The target was a bacterial Sel1 repeat family protein: MTKKLLCFVFLTVSIFANAQNRYDTPANATFTNTYVPMTHEEMMLRAAAEVYREKRAREDFDKYSRTAYEYLQKKQIGYFTSYANAALSTGYYNSQLYYNLGISYYLSGQKRKGKKFLKKALKKGFLEANRALFAIKKKEILSYSWFIY

The starting design was an 86-residue minibinder: SEEEEEMEESLEMEELLEELLEELAEFMEEEQAASAAEQSGSSSSSSYMYQDPDGRAAYRKGSRADREHNLRTLIALIAQLAARLQ

Predicted structure:
């Protein structure tokens, strides 16, 4: 890589670090802005309902993830995959779950889907996924030792 | 040979870096469009991210917390790869 490209990347990272400070402010409106005004009570009830729904989704994500890893420890990849997908269906993820799901699909013969999940894990901050992707490109045989608990 | 493997790894890292720069450019275009459509932020993005018992961050897909995490991850990966290629 040329020094000019490295300088450009460094400048870009510095600019985006300033923009990233704007993203540190907590934000997302959970209610749409409509022309039919809601009462304060309706807004409070909808906010409370969302808090409860999200609490349950997080609890279910934790439950399904734990169950998935219990089956993985028993080397039951099919059950791991089912419960990992159940965890993802709650609407939550973590990058390690994407990584292990990628390994699981790859070992089961679904190699393209496995690589897709490994790339997703990498983009979500699980750097170990890069080593798995590189091993696949070198045509190494993956095994149960590639799972990361 | 060891020299061939190091050269091959360098080429793969350069390709990954270019892909990440393209993704960052696409992300910035989408955020500019989203920012033009959004009002000032709210405080709800922190409720869409939590730490599991093992300390791993979990994110609600599509939330602002997820998008902020994506941006931070892209910047970190680009910086790390650029440093390794020098």

The binder's first helix ran along a lysine-rich face of the target, where Leu122 and Phe134 lay among Lys123, Lys137 and Lys138. Two binder strands and their adjoining loops met the target's Gly91–Tyr93 loop and the helix bearing Glu54, Arg58, Phe61 and Asp62. The binder's second helix touched target Phe16, Tyr23 and the stretch from Leu122 to Leu127.

All structures and binding effects described here were computed, not measured. Each mutant was made from the best design so far, called the reference, and compared with it.

## Mutant 1: E23Y and S45Y

Binder Glu23, in the first helix, formed a salt bridge with target Lys123, while the binder's loop residue Ser45 had no steady partner. For predicted binding, the pair of swaps was detrimental. The new Tyr45 reached target Glu50, but position 23 lost its hold on Lys123, which may have outweighed that gain.

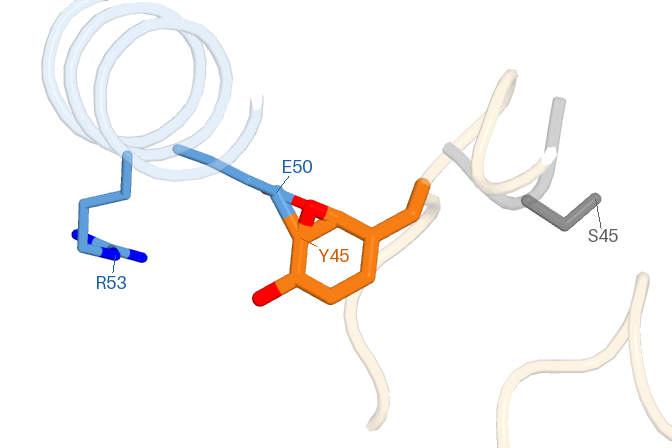
S45Y near target Glu50 and Arg53, with the old binder laid onto the new pose (old side chain gray, new orange, target residues blue). Each close-up shows one of several predicted models, with close polar atoms joined by dashes; some don't hold up in repeat predictions, and the text doesn't count them.

## Mutant 2: A58V and K61V

Binder Ala58, on the second strand, touched target Phe61. Lys61, in the following loop, lay against target Gly91 and Tyr93 and hydrogen-bonded to the backbones of Leu88 and Gly91. Given both swaps, the mutant was expected to surpass the reference in binding, and it took its place.

Val58 reached target Tyr92 as well as Phe61, while Val61 gave up only the Leu88 bond. Valine suits extended backbones and offers aromatic rings more nonpolar surface than alanine does, although either swap could have supplied the gain.

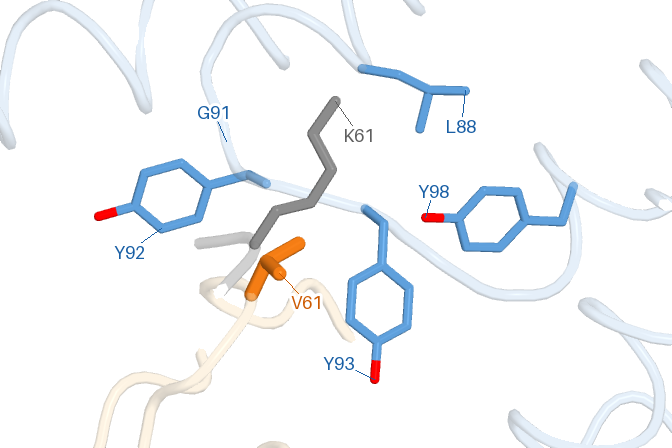
K61V beside target Leu88, Gly91, Tyr92 and Tyr93.

## Mutant 3: P53H and V58W

Binder Pro53, in the loop between the strands, grazed target Asp62, and Val58 rested on target Phe61 and Tyr92. According to the model, these swaps likely diminished binding greatly. His53 met target Arg66 and Trp58 added target Arg58 and Asn94, but binder Tyr50 lost its hydrogen bond to Asp62. The bulky indole may have crowded the site, or losing proline may have loosened the turn.

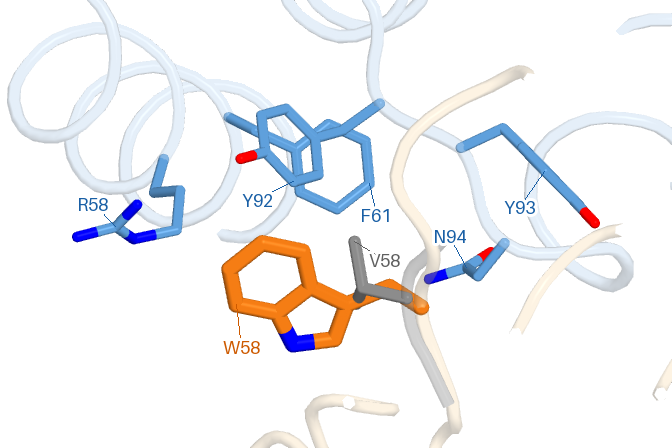
V58W among target Arg58, Phe61, Tyr92 and Asn94.

## Mutant 4: L24S and H69W

Binder Leu24, in the first helix, touched target Thr12. His69, in the second, leaned on target Lys124 and hydrogen-bonded to its backbone. The predicted interface was about as good as that of the reference, which was retained. Ser24 lost contact and Trp69 kept only the hydrogen bond, but the binder shifted and gained contacts with target Asn94, perhaps in compensation.

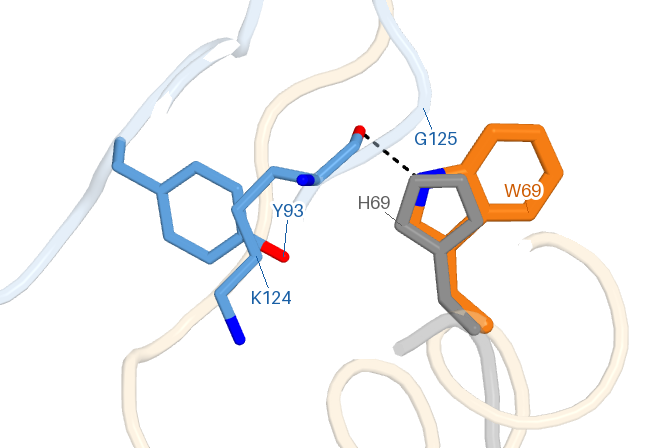
H69W near target Tyr93, Lys124 and Gly125.

## Mutant 5: E23D

This swap shortened binder Glu23, which lay against target Lys123 and paired with its charge. Per the model, it probably did not alter affinity, and it was not kept. Aspartate lost the packing but preserved the salt bridge, suggesting that charge mattered more here than length.

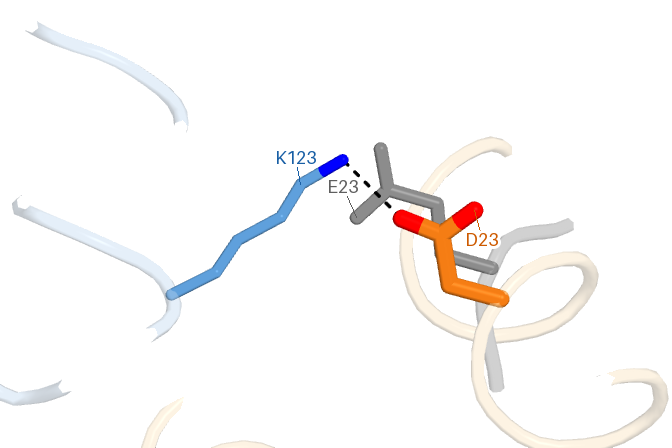
E23D opposite target Lys123.

## Mutant 6: Y59V and T73E

Binder Tyr59, on the second strand, met target Tyr93 through both packing and a backbone hydrogen bond. Thr73, in the second helix, touched target Lys123 and Gly125. As far as modelled binding went, the combination was severely detrimental. The binder could not be placed reliably, so its new contacts were unknown. Removing a ring and putting a charge into a close-fitting spot were both plausible causes.

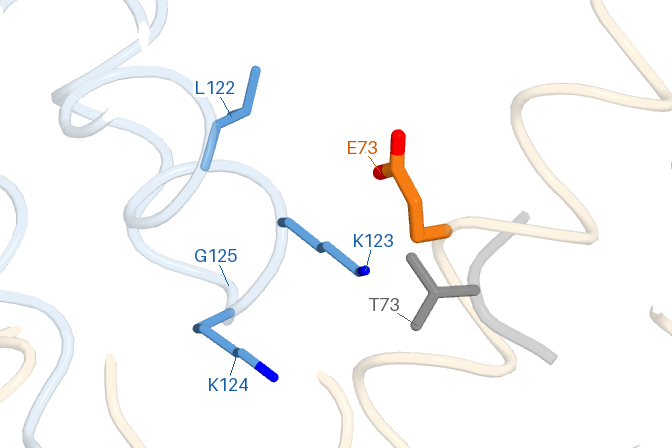
T73E with target Leu122, Lys123, Lys124 and Gly125.

## Mutant 7: Y59M

Binder Tyr59, the partner of target Tyr93, was next changed alone. With methionine there, the mutant was expected to fall short of the reference in binding. The backbone bond and contact with Tyr93 survived, although binder His69 no longer leaned on target Lys124. A flexible chain probably supported this region less well than a flat ring.

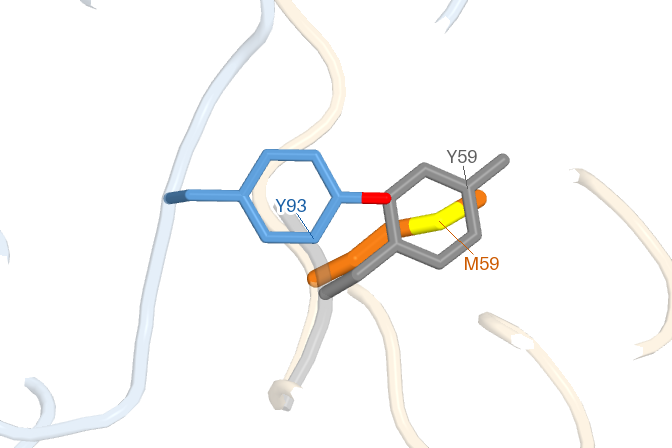
Y59M beside target Tyr93.

## Mutant 8: E12F and A57T

Binder Glu12, in the first helix, lay against target Phe134 and Lys137, while Ala57, on the second strand, only brushed target Tyr93 and Asn94. The model indicated that the swaps likely enhanced binding, and both entered the reference.

Phe12 kept the old partners and added target Leu133, whereas Thr57 remained marginal. An aromatic ring covering this nonpolar patch was the more evident explanation, though a contribution from threonine could not be excluded.

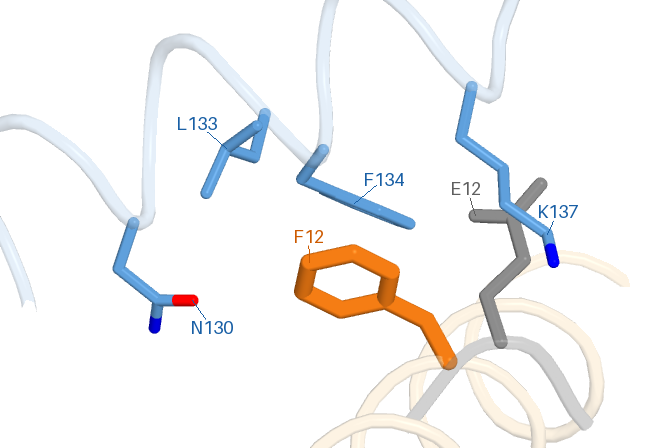
E12F near target Asn130, Leu133, Phe134 and Lys137.

## Mutant 9: Q39D and V61Q

Binder Gln39, late in the first helix, had no lasting contact, and Val61 sat against target Gly91 and Tyr93. The computed interface was likely on a par with the reference, so neither swap was adopted. Asp39 stayed free, while Gln61 retained the Tyr93 contact and the backbone bond to Gly91. That bond needs no particular side chain, which may explain the tolerance.

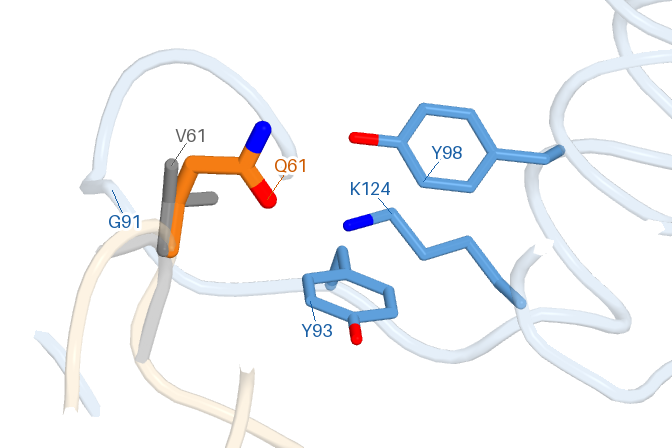
V61Q near target Gly91, Tyr93, Tyr98 and Lys124.

## Mutant 10: F12M

Binder Phe12 spanned target Leu133, Phe134 and Lys137. In the model, exchanging it for methionine probably lowered affinity. Met12 missed Leu133, just as glutamate had. This single swap suggested that nonpolar character alone was insufficient and that the breadth of the ring mattered.

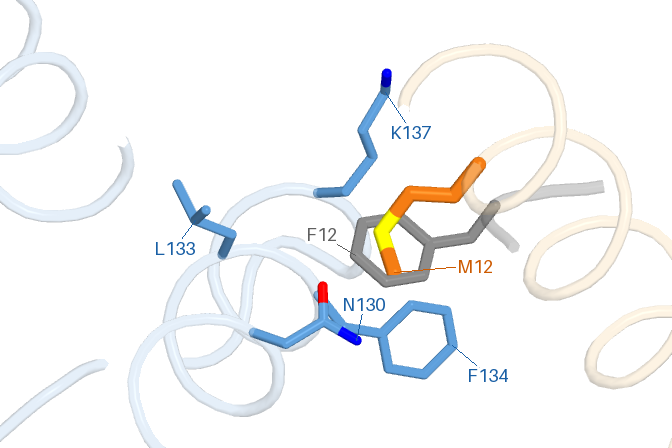
F12M near target Asn130, Leu133, Phe134 and Lys137.

## Mutant 11: E8L

Binder Glu8, a helical turn before Phe12, made only glancing contact with target Phe134 and Lys138. In terms of predicted binding, leucine was beneficial, and this mutant became the reference.

Leu8 settled against target Lys137 and Lys138, and binder Glu5 added packing to its salt bridge with Lys138. Lysine has a long hydrocarbon stem beneath its charge, and covering those stems may have accounted for the gain.

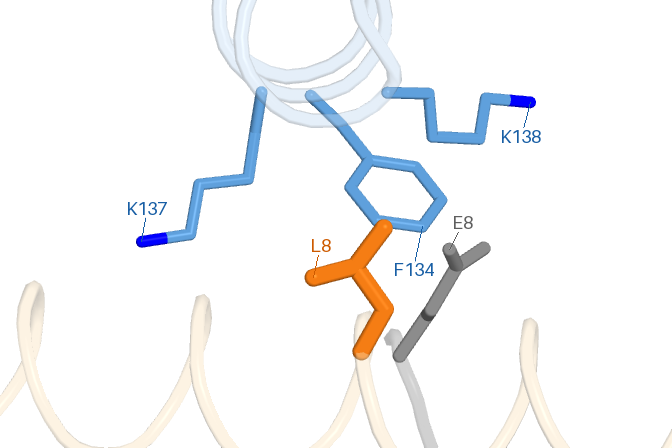
E8L near target Phe134, Lys137 and Lys138.

## Mutant 12: E9Q and L11E

In the binder's first helix, Glu9 touched target Phe134 and Leu11 had no regular partner. Given these swaps, the mutant was expected to roughly equal the reference in binding, and it was set aside. Gln9 still touched Phe134, and Glu11 formed a salt bridge with target Lys137. Binder Leu8, however, left both its lysines, so one interaction may simply have replaced another.

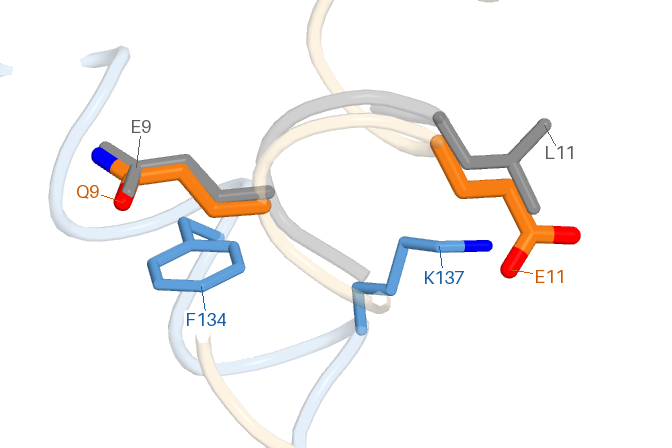
E9Q and L11E near target Phe134 and Lys137.

## Mutant 13: R56N and R60P

Binder Arg56, on the second strand, touched target Asn94 and hydrogen-bonded to Gln96 and the Tyr149 backbone. The binder's loop residue Arg60 contacted target Gly91 and Tyr92 and formed a salt bridge with Glu54. From the model's standpoint, the swaps likely had no effect on binding, and the reference stood.

Asn56 lost only Tyr149, while Pro60 kept only Tyr92. The binder shifted, bringing its Ser46 and Ser47 to target Glu50, Val51 and Glu54, which possibly offset the losses.

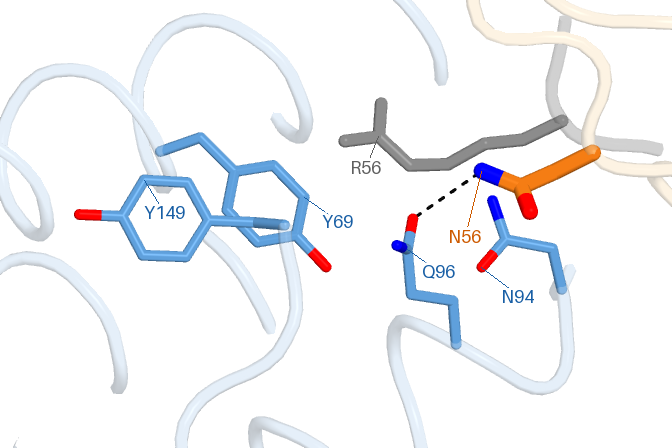
R56N among target Tyr69, Asn94, Gln96 and Tyr149.

## Mutant 14: G41N and L77F

Binder Gly41, late in the first helix, made no steady contact, whereas Leu77, in the second, nestled against target Leu122 and Leu127. The predicted interface was likely worse than that of the reference. Asn41 found no partner and Phe77 added target Asn130, but the binder moved and its Thr73 left target Lys123. The ring may have been too large for a space that leucine already filled.

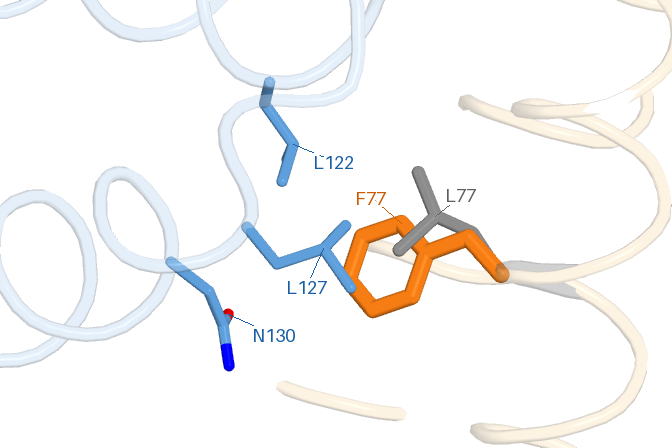
L77F near target Leu122, Leu127 and Asn130, with the old binder laid onto the new pose.

## Mutant 15: L16F

Binder Leu16 met target Leu122 from the first helix. Per the model, phenylalanine here probably reduced affinity. It gained no new partner, and elsewhere binder Arg56 lost its bond to target Tyr149. A poorer fit of the rigid ring was possible, but the contacts gave no clear explanation.

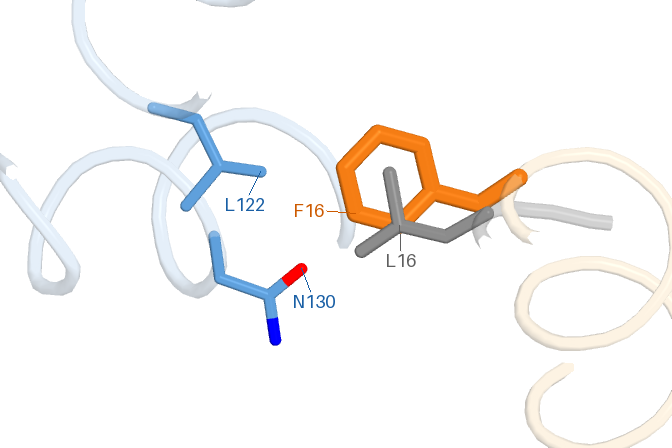
L16F beside target Leu122 and Asn130.

## Mutant 16: R56N and T73V

Binder Arg56 engaged target Asn94, Gln96 and Tyr149, and binder Thr73 lay on target Lys123 and Gly125. For computed binding, the pair was neutral, and it was not carried forward. Asn56 again lost Tyr149, while Val73 added target Lys124 in a shifted pose that parted binder Leu8 from its lysines. Valine resembles threonine in shape, which probably explained why it was accommodated.

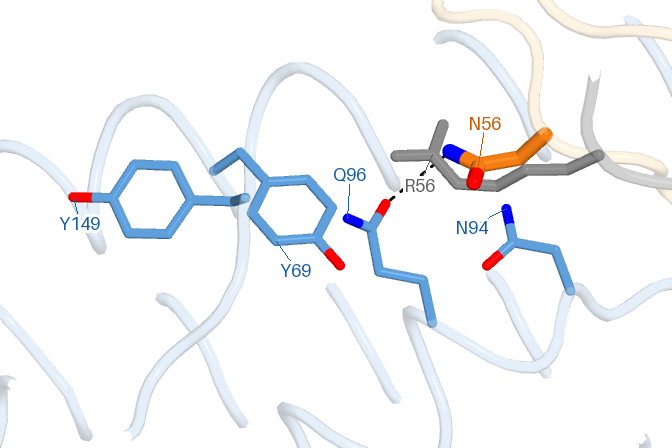
R56N near target Tyr69, Asn94, Gln96 and Tyr149.

## Mutant 17: E9Q and R56N

These swaps revisited binder Glu9, on target Phe134, and binder Arg56, beside target Asn94, Gln96 and Tyr149. The mutant was expected to match the reference in binding and did not replace it. Although the pose shifted, Gln9 held Phe134 and Asn56 held Asn94 and Gln96. Neither original charge, nor the Tyr149 bond, appeared essential.

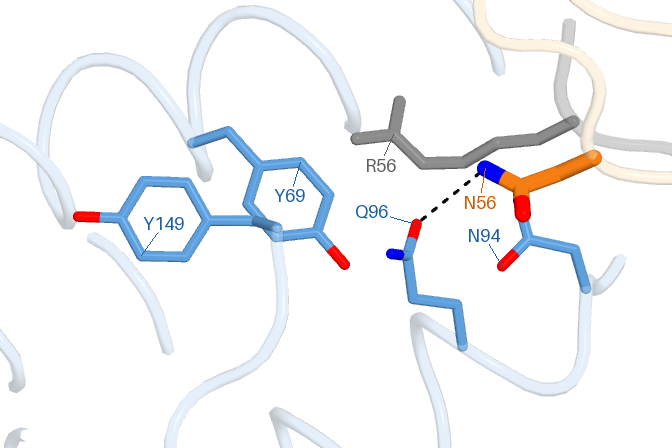
R56N with target Tyr69, Asn94, Gln96 and Tyr149.

## Mutant 18: E19A

Binder Glu19, in the first helix, formed a salt bridge with target Lys119. According to the model, trimming it to alanine likely diminished binding. Ala19 made no steady contact, and the binder's distant Tyr48 changed partners. Because Tyr48 had also moved in neutral mutants, the lost charge pair was the likelier cause.

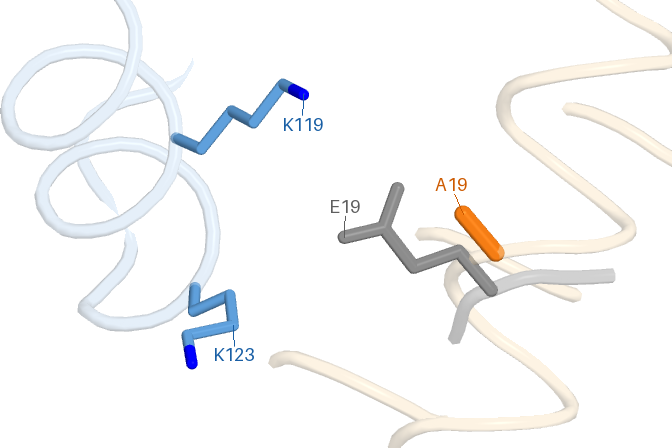
E19A near target Lys119 and Lys123.

## The resulting design

The best design was mutant 11, which carried E8L, E12F, A57T, A58V and K61V: SEEEEEMLESLFMEELLEELLEELAEFMEEEQAASAAEQSGSSSSSSYMYQDPDGRTVYRVGSRADREHNLRTLIALIAQLAARLQ

It was predicted to bind far better than the starting design, and its interface was modelled with confidence.

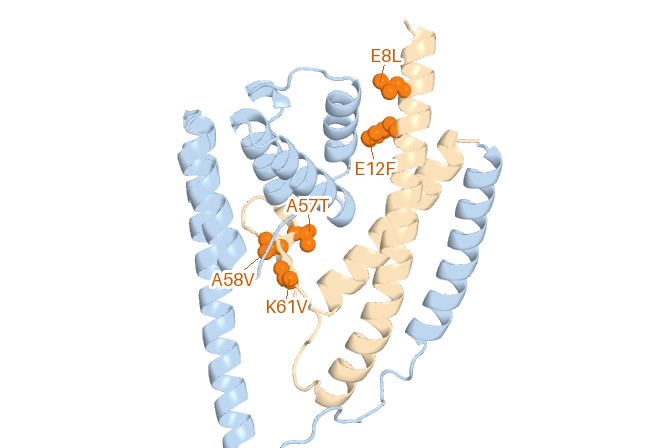
The final complex, with the target pale blue, the binder pale orange and the side chains that differ from the start as orange spheres.

Along the binder's first helix, the predictions favored nonpolar side chains near the beginning and acids farther along. Leucine at 8 covered the stems of target Lys137 and Lys138, and phenylalanine at 12 covered target Leu133 and Phe134. Glutamate at 19 and either acid at 23 answered target Lys119 and Lys123. Around target Leu122, the favored designs kept leucine at binder positions 16 and 77, with a compact threonine or valine at 73.

Against the target's Gly91–Tyr93 loop, the predictions favored tyrosine at binder position 59, with valine at 58 and backbone hydrogen bonds from 59 and 61. Binder positions 9, 56 and 61 accepted neutral amide side chains.

The predictions argued against replacing the rings at 12 or 59 with methionine, removing the acid at 19, or placing phenylalanine at 16. Large rings at 23, 58 or 77 and a charge at 73 were also suspect, though each was seen only alongside another swap. Overall, the modelled target favored side chains matched to the local shape and charge over those that merely touched more residues.